Scientist: The target is a polymerase beta nucleotidyltransferase domain-containing protein from Weissella: MLLNLPTEKLSLNEIKQRVKSIFSQYDIKKAYIYGSYVNGNFDFTSDYDLLLDGFYGKGQPFIGHKASLRELQRKLEKALNREVDIILLSNLMSPSTNKLDEEFKQNVKRDMVLIYGE

The starting design is a 123-residue nanobody: QVQLQESGGGLVQAGGSLRVSCAASGRTSRIRDMAWFRQAPGKEREFLAAMLKTGRIYYGDSVRGRFTISRDYAKNSVDLQLDGLRPEDTAVYYCAALELPLNVEVEEEYDYWGQGTQVTVSS

Backbone model:
Amino acid sequence: MLLNLPTEKLSLNEIKQRVKSIFSQYDIKKAYIYGSYVNGNFDFTSDYDLLLDGFYGKGQPFIGHKASLRELQRKLEKALNREVDIILLSNLMSPSTNKLDEEFKQNVKRDMVLIYGE
Amino acid sequence: QVQLQESGGGLVQAGGSLRVSCAASGRTSRIRDMAWFRQAPGKEREFLAAMLKTGRIYYGDSVRGRFTISRDYAKNSVDLQLDGLRPEDTAVYYCAALELPLNVEVEEEYDYWGQGTQVTVSS
Repeated sequence: MLLNLPTEKLSLNEIKQRVKSIFSQYDIKKAYIYGSYVNGNFDFTSDYDLLLDGFYGKGQPFIGHKASLRELQRKLEKALNREVDIILLSNLMSPSTNKLDEEFKQNVKRDMVLIYGE
Repeated sequence: QVQLQESGGGLVQAGGSLRVSCAASGRTSRIRDMAWFRQAPGKEREFLAAMLKTGRIYYGDSVRGRFTISRDYAKNSVDLQLDGLRPEDTAVYYCAALELPLNVEVEEEYDYWGQGTQVTVSS
């Protein structure tokens, strides 16, 4: 009997294949995976932690960005069959405000693995 | 789903201090950022402070230097210390939470809101 687990850990190549056509629909140059997926503590309860290099535009940024980013998150969760947590590279490029902020940035930069883009 | 509960509001004399706390319950793993806003009678809701999942902190211009946001890991809460209170600080103080990396100063971006806690500053 085979379990239908919606939370099985996908290989890196499988993730790259599933996200390519989704990310191409948005203003995104690159995307990375980090966190427990990379660090080896990934289990059936873990999210895919994604860092996006994109969403730099102006215009009606709050409402437009929220709708677009929420749509993207839902598409990714459907394609990857697991919850997805998103952060933006622009948040990491700002100067750190405290030790926790700096430690988080360094951990992400150390662990991140390219999954979309050049 | 996430539920937010503020506490710590009340009546305080001008020049005094007060600490408001926000406890989150439910699906808290979905919470990325938490913030405090306030709304005085007849005014728009005003951004006060935010604590991001990354540890980054932002403050609104009107309260910089007087209010301090912090996280209490033992209580799993985000607190706002209100110092140097003035009558114009009288308002309902709201806790809010975000699931996405959006603009933390914009109230329309927030997914969850508490019921608010009243802070009244007497002269």

How does it sit on the target?

Colleague: It has no dependable predicted placement. All structures and binding outcomes here come from computed models of the pair, not measurements. Numbering runs sequentially along each chain, without an antibody scheme. Each step builds on the best design so far, the reference.

Scientist: Does p.Pro101Tyr, in the binder's CDR3 loop, improve recognition of the target?

Colleague: No, predicted recognition worsens. The swap replaces a small, backbone-constraining ring with a large aromatic one. Neither version settles into a pose, so contacts can't explain the loss.

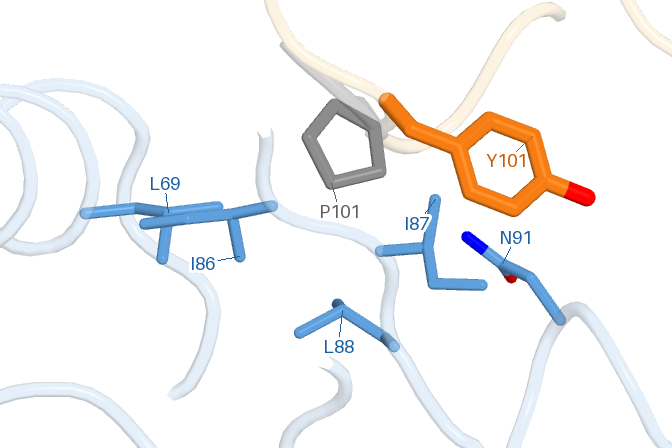
Binder p.Pro101Tyr, with the old side chain gray, the new one orange, and target Leu69, Ile86, Leu88 and Asn91 blue. Here and below, any dashes link polar atoms that lie close in one sampled model; some don't hold up in repeat predictions, and the text doesn't count them.

Scientist: Will p.Arg30Thr in CDR1, with p.Val106Thr in CDR3, let the binder engage more strongly?

Colleague: No, less strongly in the model. One swap removes a positive charge and the other makes a hydrophobic side chain polar. They come together, with no reliable pose, so I can't blame either alone.

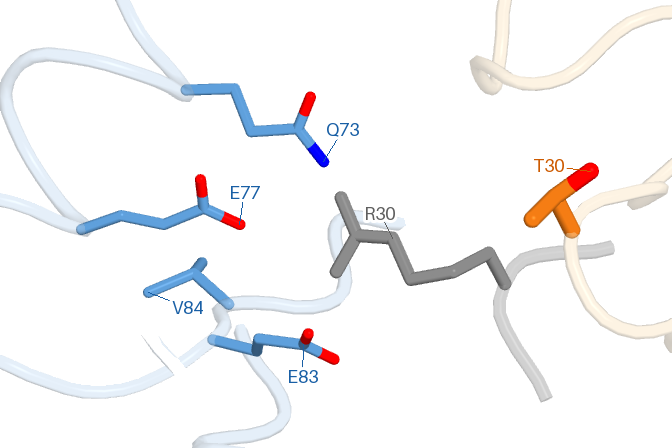
Binder p.Arg30Thr with target Gln73, Glu77, Glu83 and Val84.

Scientist: With p.Val106Ala alone, is binding tightened or loosened?

Colleague: Seemingly neither, as predicted, and the start remains the reference. Placement is still uncertain, but valine's branching appears dispensable here.

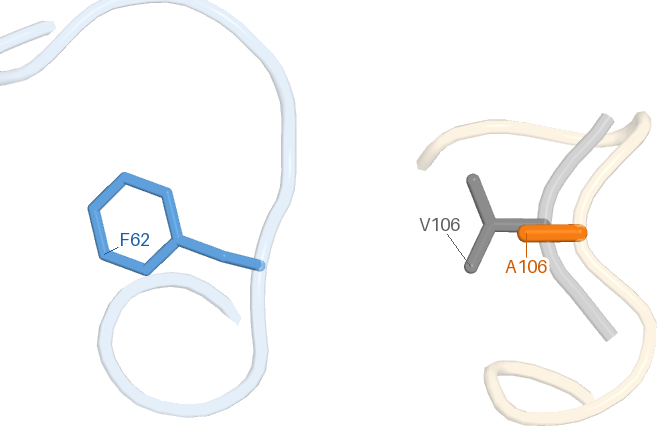
Binder p.Val106Ala with target Phe62.

Scientist: Comment on whether p.Leu100Glu, in CDR3, favours or disfavours binding.

Colleague: It disfavours predicted binding. A carboxylate is harder to bury than leucine, which could matter, though neither design has a trustworthy pose to show it.

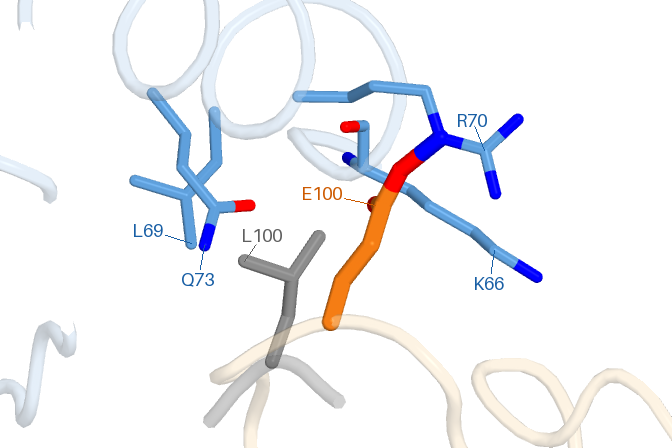
Binder p.Leu100Glu with target Lys66, Leu69, Arg70 and Gln73.

Scientist: Is p.Asp111Asn, also in CDR3, harmful or helpful?

Colleague: Harmful, the prediction suggests. Asparagine keeps roughly the same shape without the negative charge, so the charge may be useful. The binder's placement remains unresolved.

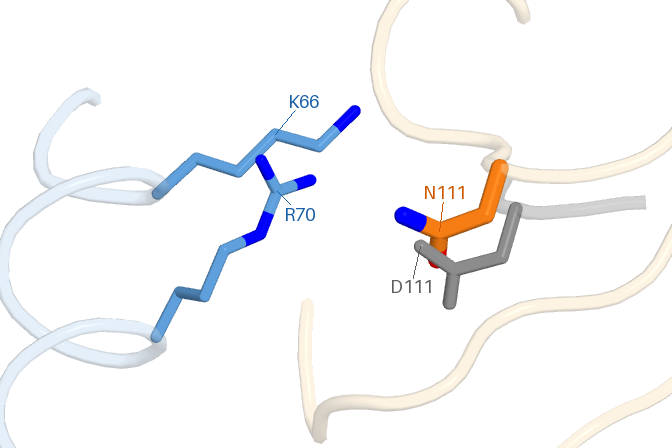
Binder p.Asp111Asn with target Lys66 and Arg70.

Scientist: Does p.Arg56Lys, in CDR2, confer improved recognition?

Colleague: Yes, predicted recognition improves, and this becomes the reference. The binder now takes a definite pose. Its Lys56 hydrogen-bonds to the backbone of target Ser94 and Pro95 and to the Ser94 side chain. It rests against target Ser94 and Asp101, forming a salt bridge with the latter, although the target's like-charged Lys105 is close. Lysine's compact tip may fit this loop and helix better than arginine's broad one, but there's no clear arginine pose to compare.

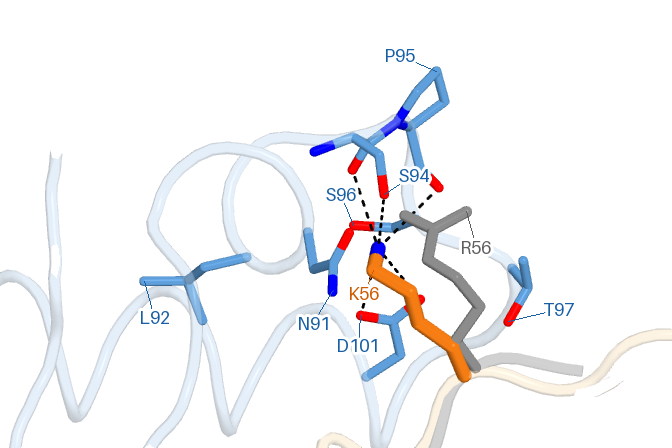
Binder p.Arg56Lys with target Ser94, Pro95 and Asp101.

Scientist: Will p.Arg27Lys, in CDR1, let it engage more strongly?

Colleague: No, it's expected to engage about as strongly, so the reference keeps arginine. Both side chains form a salt bridge with target Glu83, suggesting that either positive group serves.

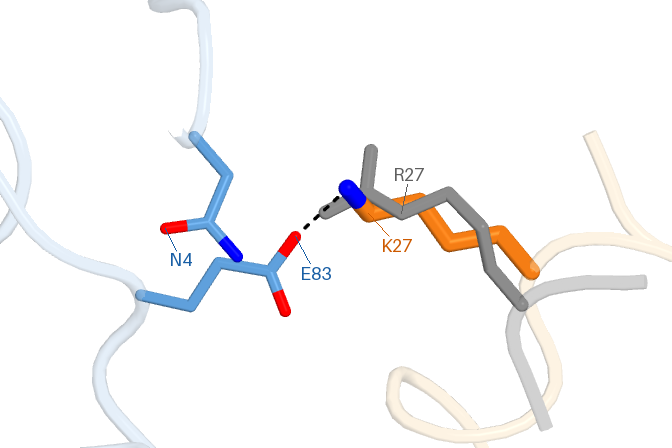
Binder p.Arg27Lys with target Asn4 and Glu83.

Scientist: With p.Pro101Lys, in CDR3, is binding tightened or loosened?

Colleague: Greatly loosened, by the look of the model. Binder Pro101 lies against target Ile86 and Leu88, and with lysine the pose becomes uncertain. A long, positive side chain probably suits those hydrophobic strand residues poorly.

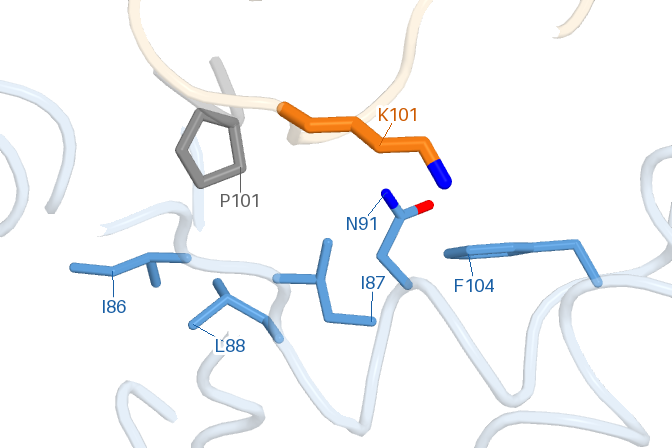
Binder p.Pro101Lys with target Ile86, Ile87, Leu88 and Asn91.

Scientist: Do p.Arg30Leu in CDR1 and p.Leu102Asp in CDR3 together favour or disfavour binding?

Colleague: They disfavour it in the prediction. In the reference, binder Arg30 forms salt bridges with target Glu77 and Glu83, while binder Leu102 leans on target Lys66. The variant has no settled pose. Losing the charge pairing or the leucine's packing could each be responsible, and offering Lys66 an acid evidently doesn't rescue the pair.

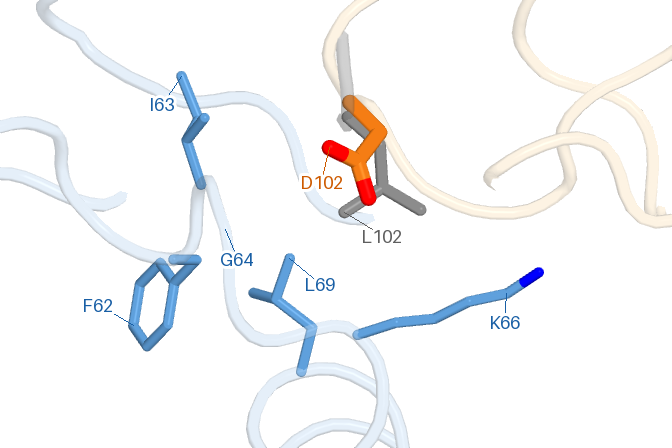
Binder p.Leu102Asp, laid onto the reference pose, with target Phe62, Lys66 and Leu69.

Scientist: Is p.Leu102Trp with p.Tyr110Asn, both in CDR3, harmful or helpful?

Colleague: Very harmful, according to the model. Target Lys66 contacts binder Leu102 and only grazes binder Tyr110, and after the swaps the binder can't be placed reliably. Tryptophan may be too bulky, or tyrosine may support the loop's shape. This step doesn't separate the two.

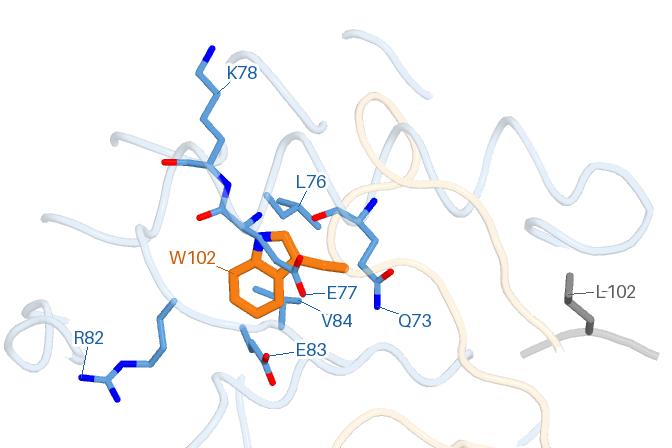
Binder p.Leu102Trp, laid onto the reference pose, with target Gln73, Glu77 and Glu83.

Scientist: Does p.Lys53His, in CDR2, improve recognition?

Colleague: No, computed recognition worsens. Binder Lys53 sits against target Asp85 in a salt bridge, whereas the histidine version has no clear placement. Histidine is shorter and mostly uncharged at neutral pH, so it probably can't sustain that pairing.

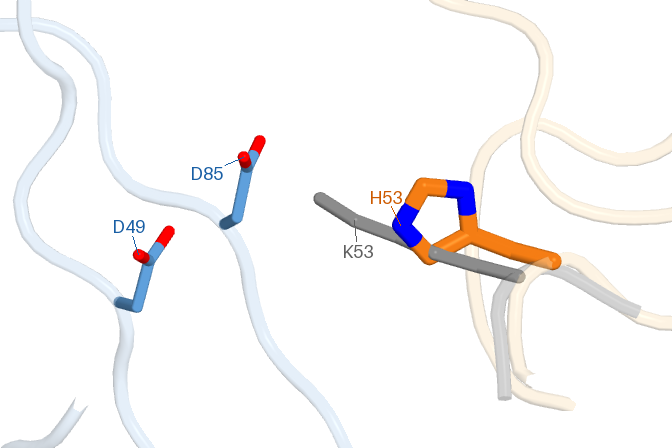
Binder p.Lys53His with target Asp49 and Asp85.

Scientist: Will p.Gly55Tyr, in CDR2, let the binder engage more strongly?

Colleague: Yes, far more strongly in the prediction, and it joins Lys56 in the reference. The backbone hydrogen bond to target Asn98 stays, and the new ring nestles against target Leu100, Asp101 and Phe104. Binder Thr54 and Tyr58 also gain hydrogen bonds to target Asn91. The likely benefit is covering a largely hydrophobic helix surface that glycine, lacking a side chain, can't reach.

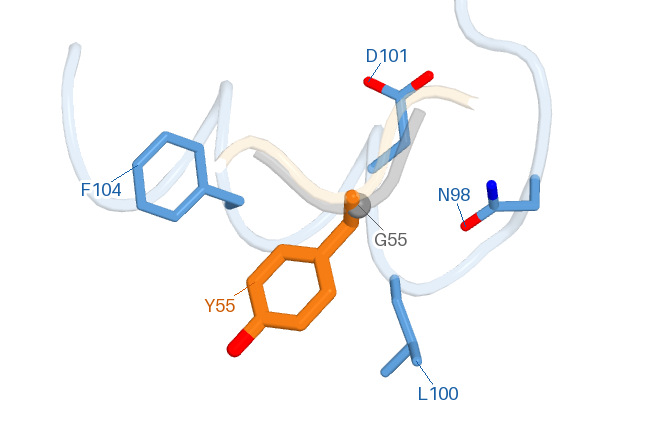
Binder p.Gly55Tyr with target Asn98, Leu100, Asp101 and Phe104.

Scientist: With p.Tyr58Leu, in the same loop, is binding tightened or loosened?

Colleague: Loosened, going by the model, so tyrosine stays. Leucine can't make tyrosine's hydrogen bond to target Asn91 and finds no lasting contact of its own. Binder Thr54 and Lys56 lose touch with Asn91 too. Binder Arg30 gains packing against target Glu83, but apparently that doesn't compensate.

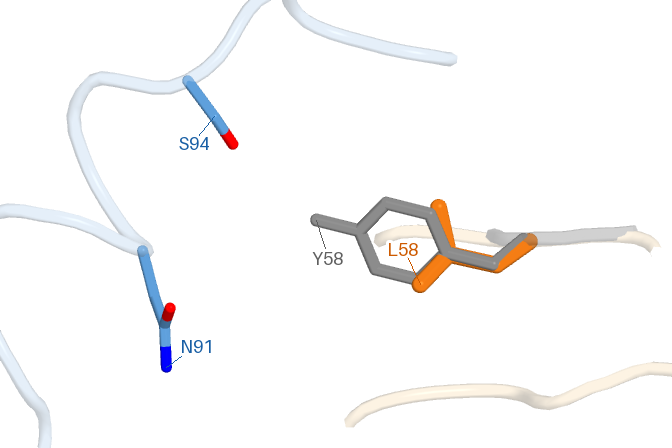
Binder p.Tyr58Leu with target Asn91 and Ser94.

Scientist: Comment on whether p.Ile31Val in CDR1, with p.Pro101Asp in CDR3, favours or disfavours binding.

Colleague: The pair favours predicted binding, and both swaps enter the reference. Binder residue 31 makes no consistent target contact either way. Binder Pro101 touches target Leu69, Ile86 and Leu88. Aspartate instead lies against Ile87, Leu88 and Asn91, hydrogen-bonding to the Leu88 backbone and to Asn91. Binder Glu99 also gains a salt bridge with target Arg74, while binder Thr54, Lys56 and Tyr58 give up their Asn91 contacts.

A short hydrogen-bond acceptor plausibly suits the polar groups along this strand and takes over the hold on Asn91. Still, neither swap appears alone, so valine may contribute.

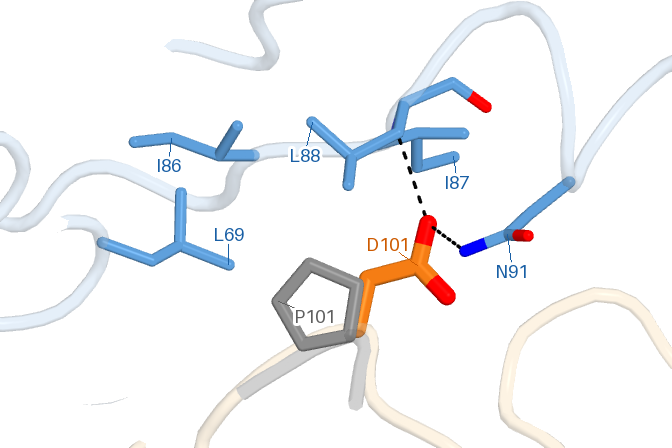
Binder p.Pro101Asp with target Leu69, Ile86, Ile87, Leu88 and Asn91.

Scientist: Is p.Ile57Thr in CDR2, with p.Asp101Met in CDR3, harmful or helpful?

Colleague: Harmful, as modelled, so the reference stands. Binder residue 57 keeps its backbone hydrogen bond to target Thr97. Methionine touches target Asn91 and bonds to it through the binder's backbone, but loses aspartate's packing with Ile87 and Leu88 and its bond to the Leu88 backbone. Binder Thr54 picks up contact with Ile87. The lost strand contacts seem the likelier cause, though threonine may share the blame.

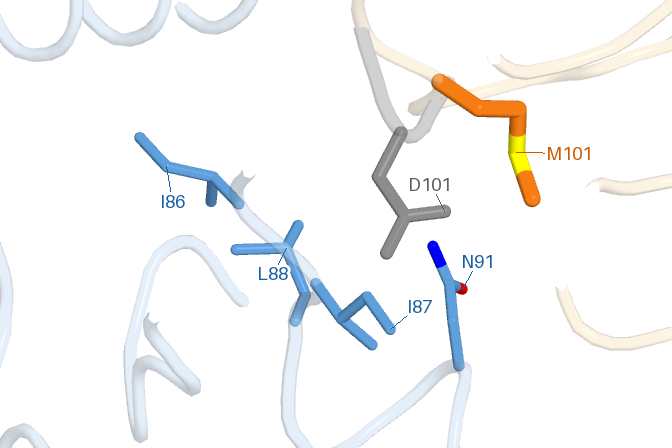
Binder p.Asp101Met with target Ile86, Ile87, Leu88 and Asn91.

Scientist: On this reference, does p.Arg27Lys in CDR1 improve recognition?

Colleague: No, predicted recognition is essentially unaffected, and arginine stays. The salt bridge with target Glu83 again survives. Binder Thr54 gains contact with target Ile87, with no evident benefit.

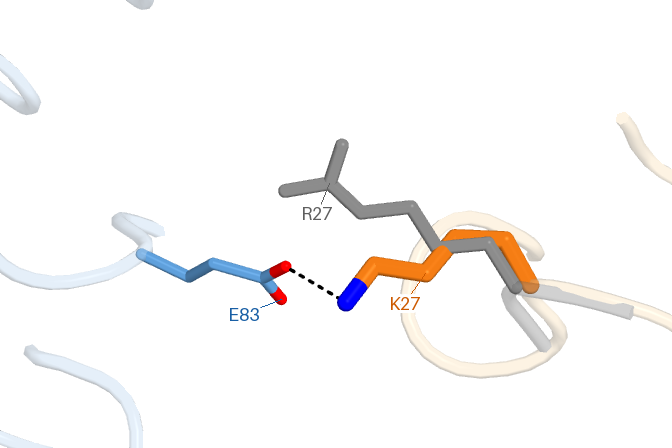
Binder p.Arg27Lys with target Glu83.

Scientist: Which design comes out best overall?

Colleague: The one carrying p.Ile31Val, p.Gly55Tyr, p.Arg56Lys and p.Pro101Asp: QVQLQESGGGLVQAGGSLRVSCAASGRTSRVRDMAWFRQAPGKEREFLAAMLKTYKIYYGDSVRGRFTISRDYAKNSVDLQLDGLRPEDTAVYYCAALELDLNVEVEEEYDYWGQGTQVTVSS

It's predicted to bind far better than the start, with a well-defined interface.

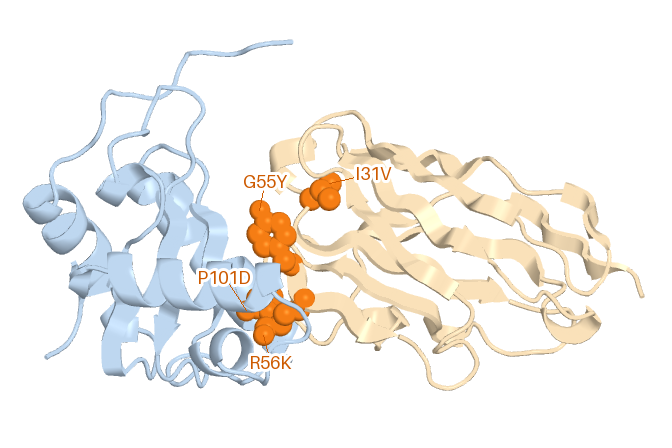
The whole final complex, with the target pale blue, the binder pale orange and the side chains that differ from the start as orange spheres.

Scientist: So what does this target want from a binder?

Colleague: In CDR2, the predictions favour an aromatic ring at 55 against target Leu100 and Phe104, lysine at 56 by target Ser94 and Asp101, and lysine at 53 opposite target Asp85. Single swaps support each choice.

In CDR1, they favour positive charge facing the target's acids. Arginine or lysine at 27 pairs with Glu83. Binder Arg30 pairs with Glu77 and binder Arg32 with Asp85, though no step isolates either arginine.

In CDR3, they favour acids mixed with leucines. Binder Glu99 and Asp111 meet the target's basic helix face of Lys66, Arg70 and Arg74, while binder Leu100 lies against target Leu69, Arg70 and Gln73. That may explain the early losses at 100 and 111. At binder 101, aspartate is the favoured residue, alongside Val31, reaching the target's Leu88 backbone and Asn91.

The predictions argue against tyrosine or lysine at binder 101, glutamate at 100, asparagine at 111, histidine at 53 and leucine at 58. On the weaker evidence of paired swaps, they also discourage methionine at 101 and replacing the binder's Arg30, Leu102 or Tyr110.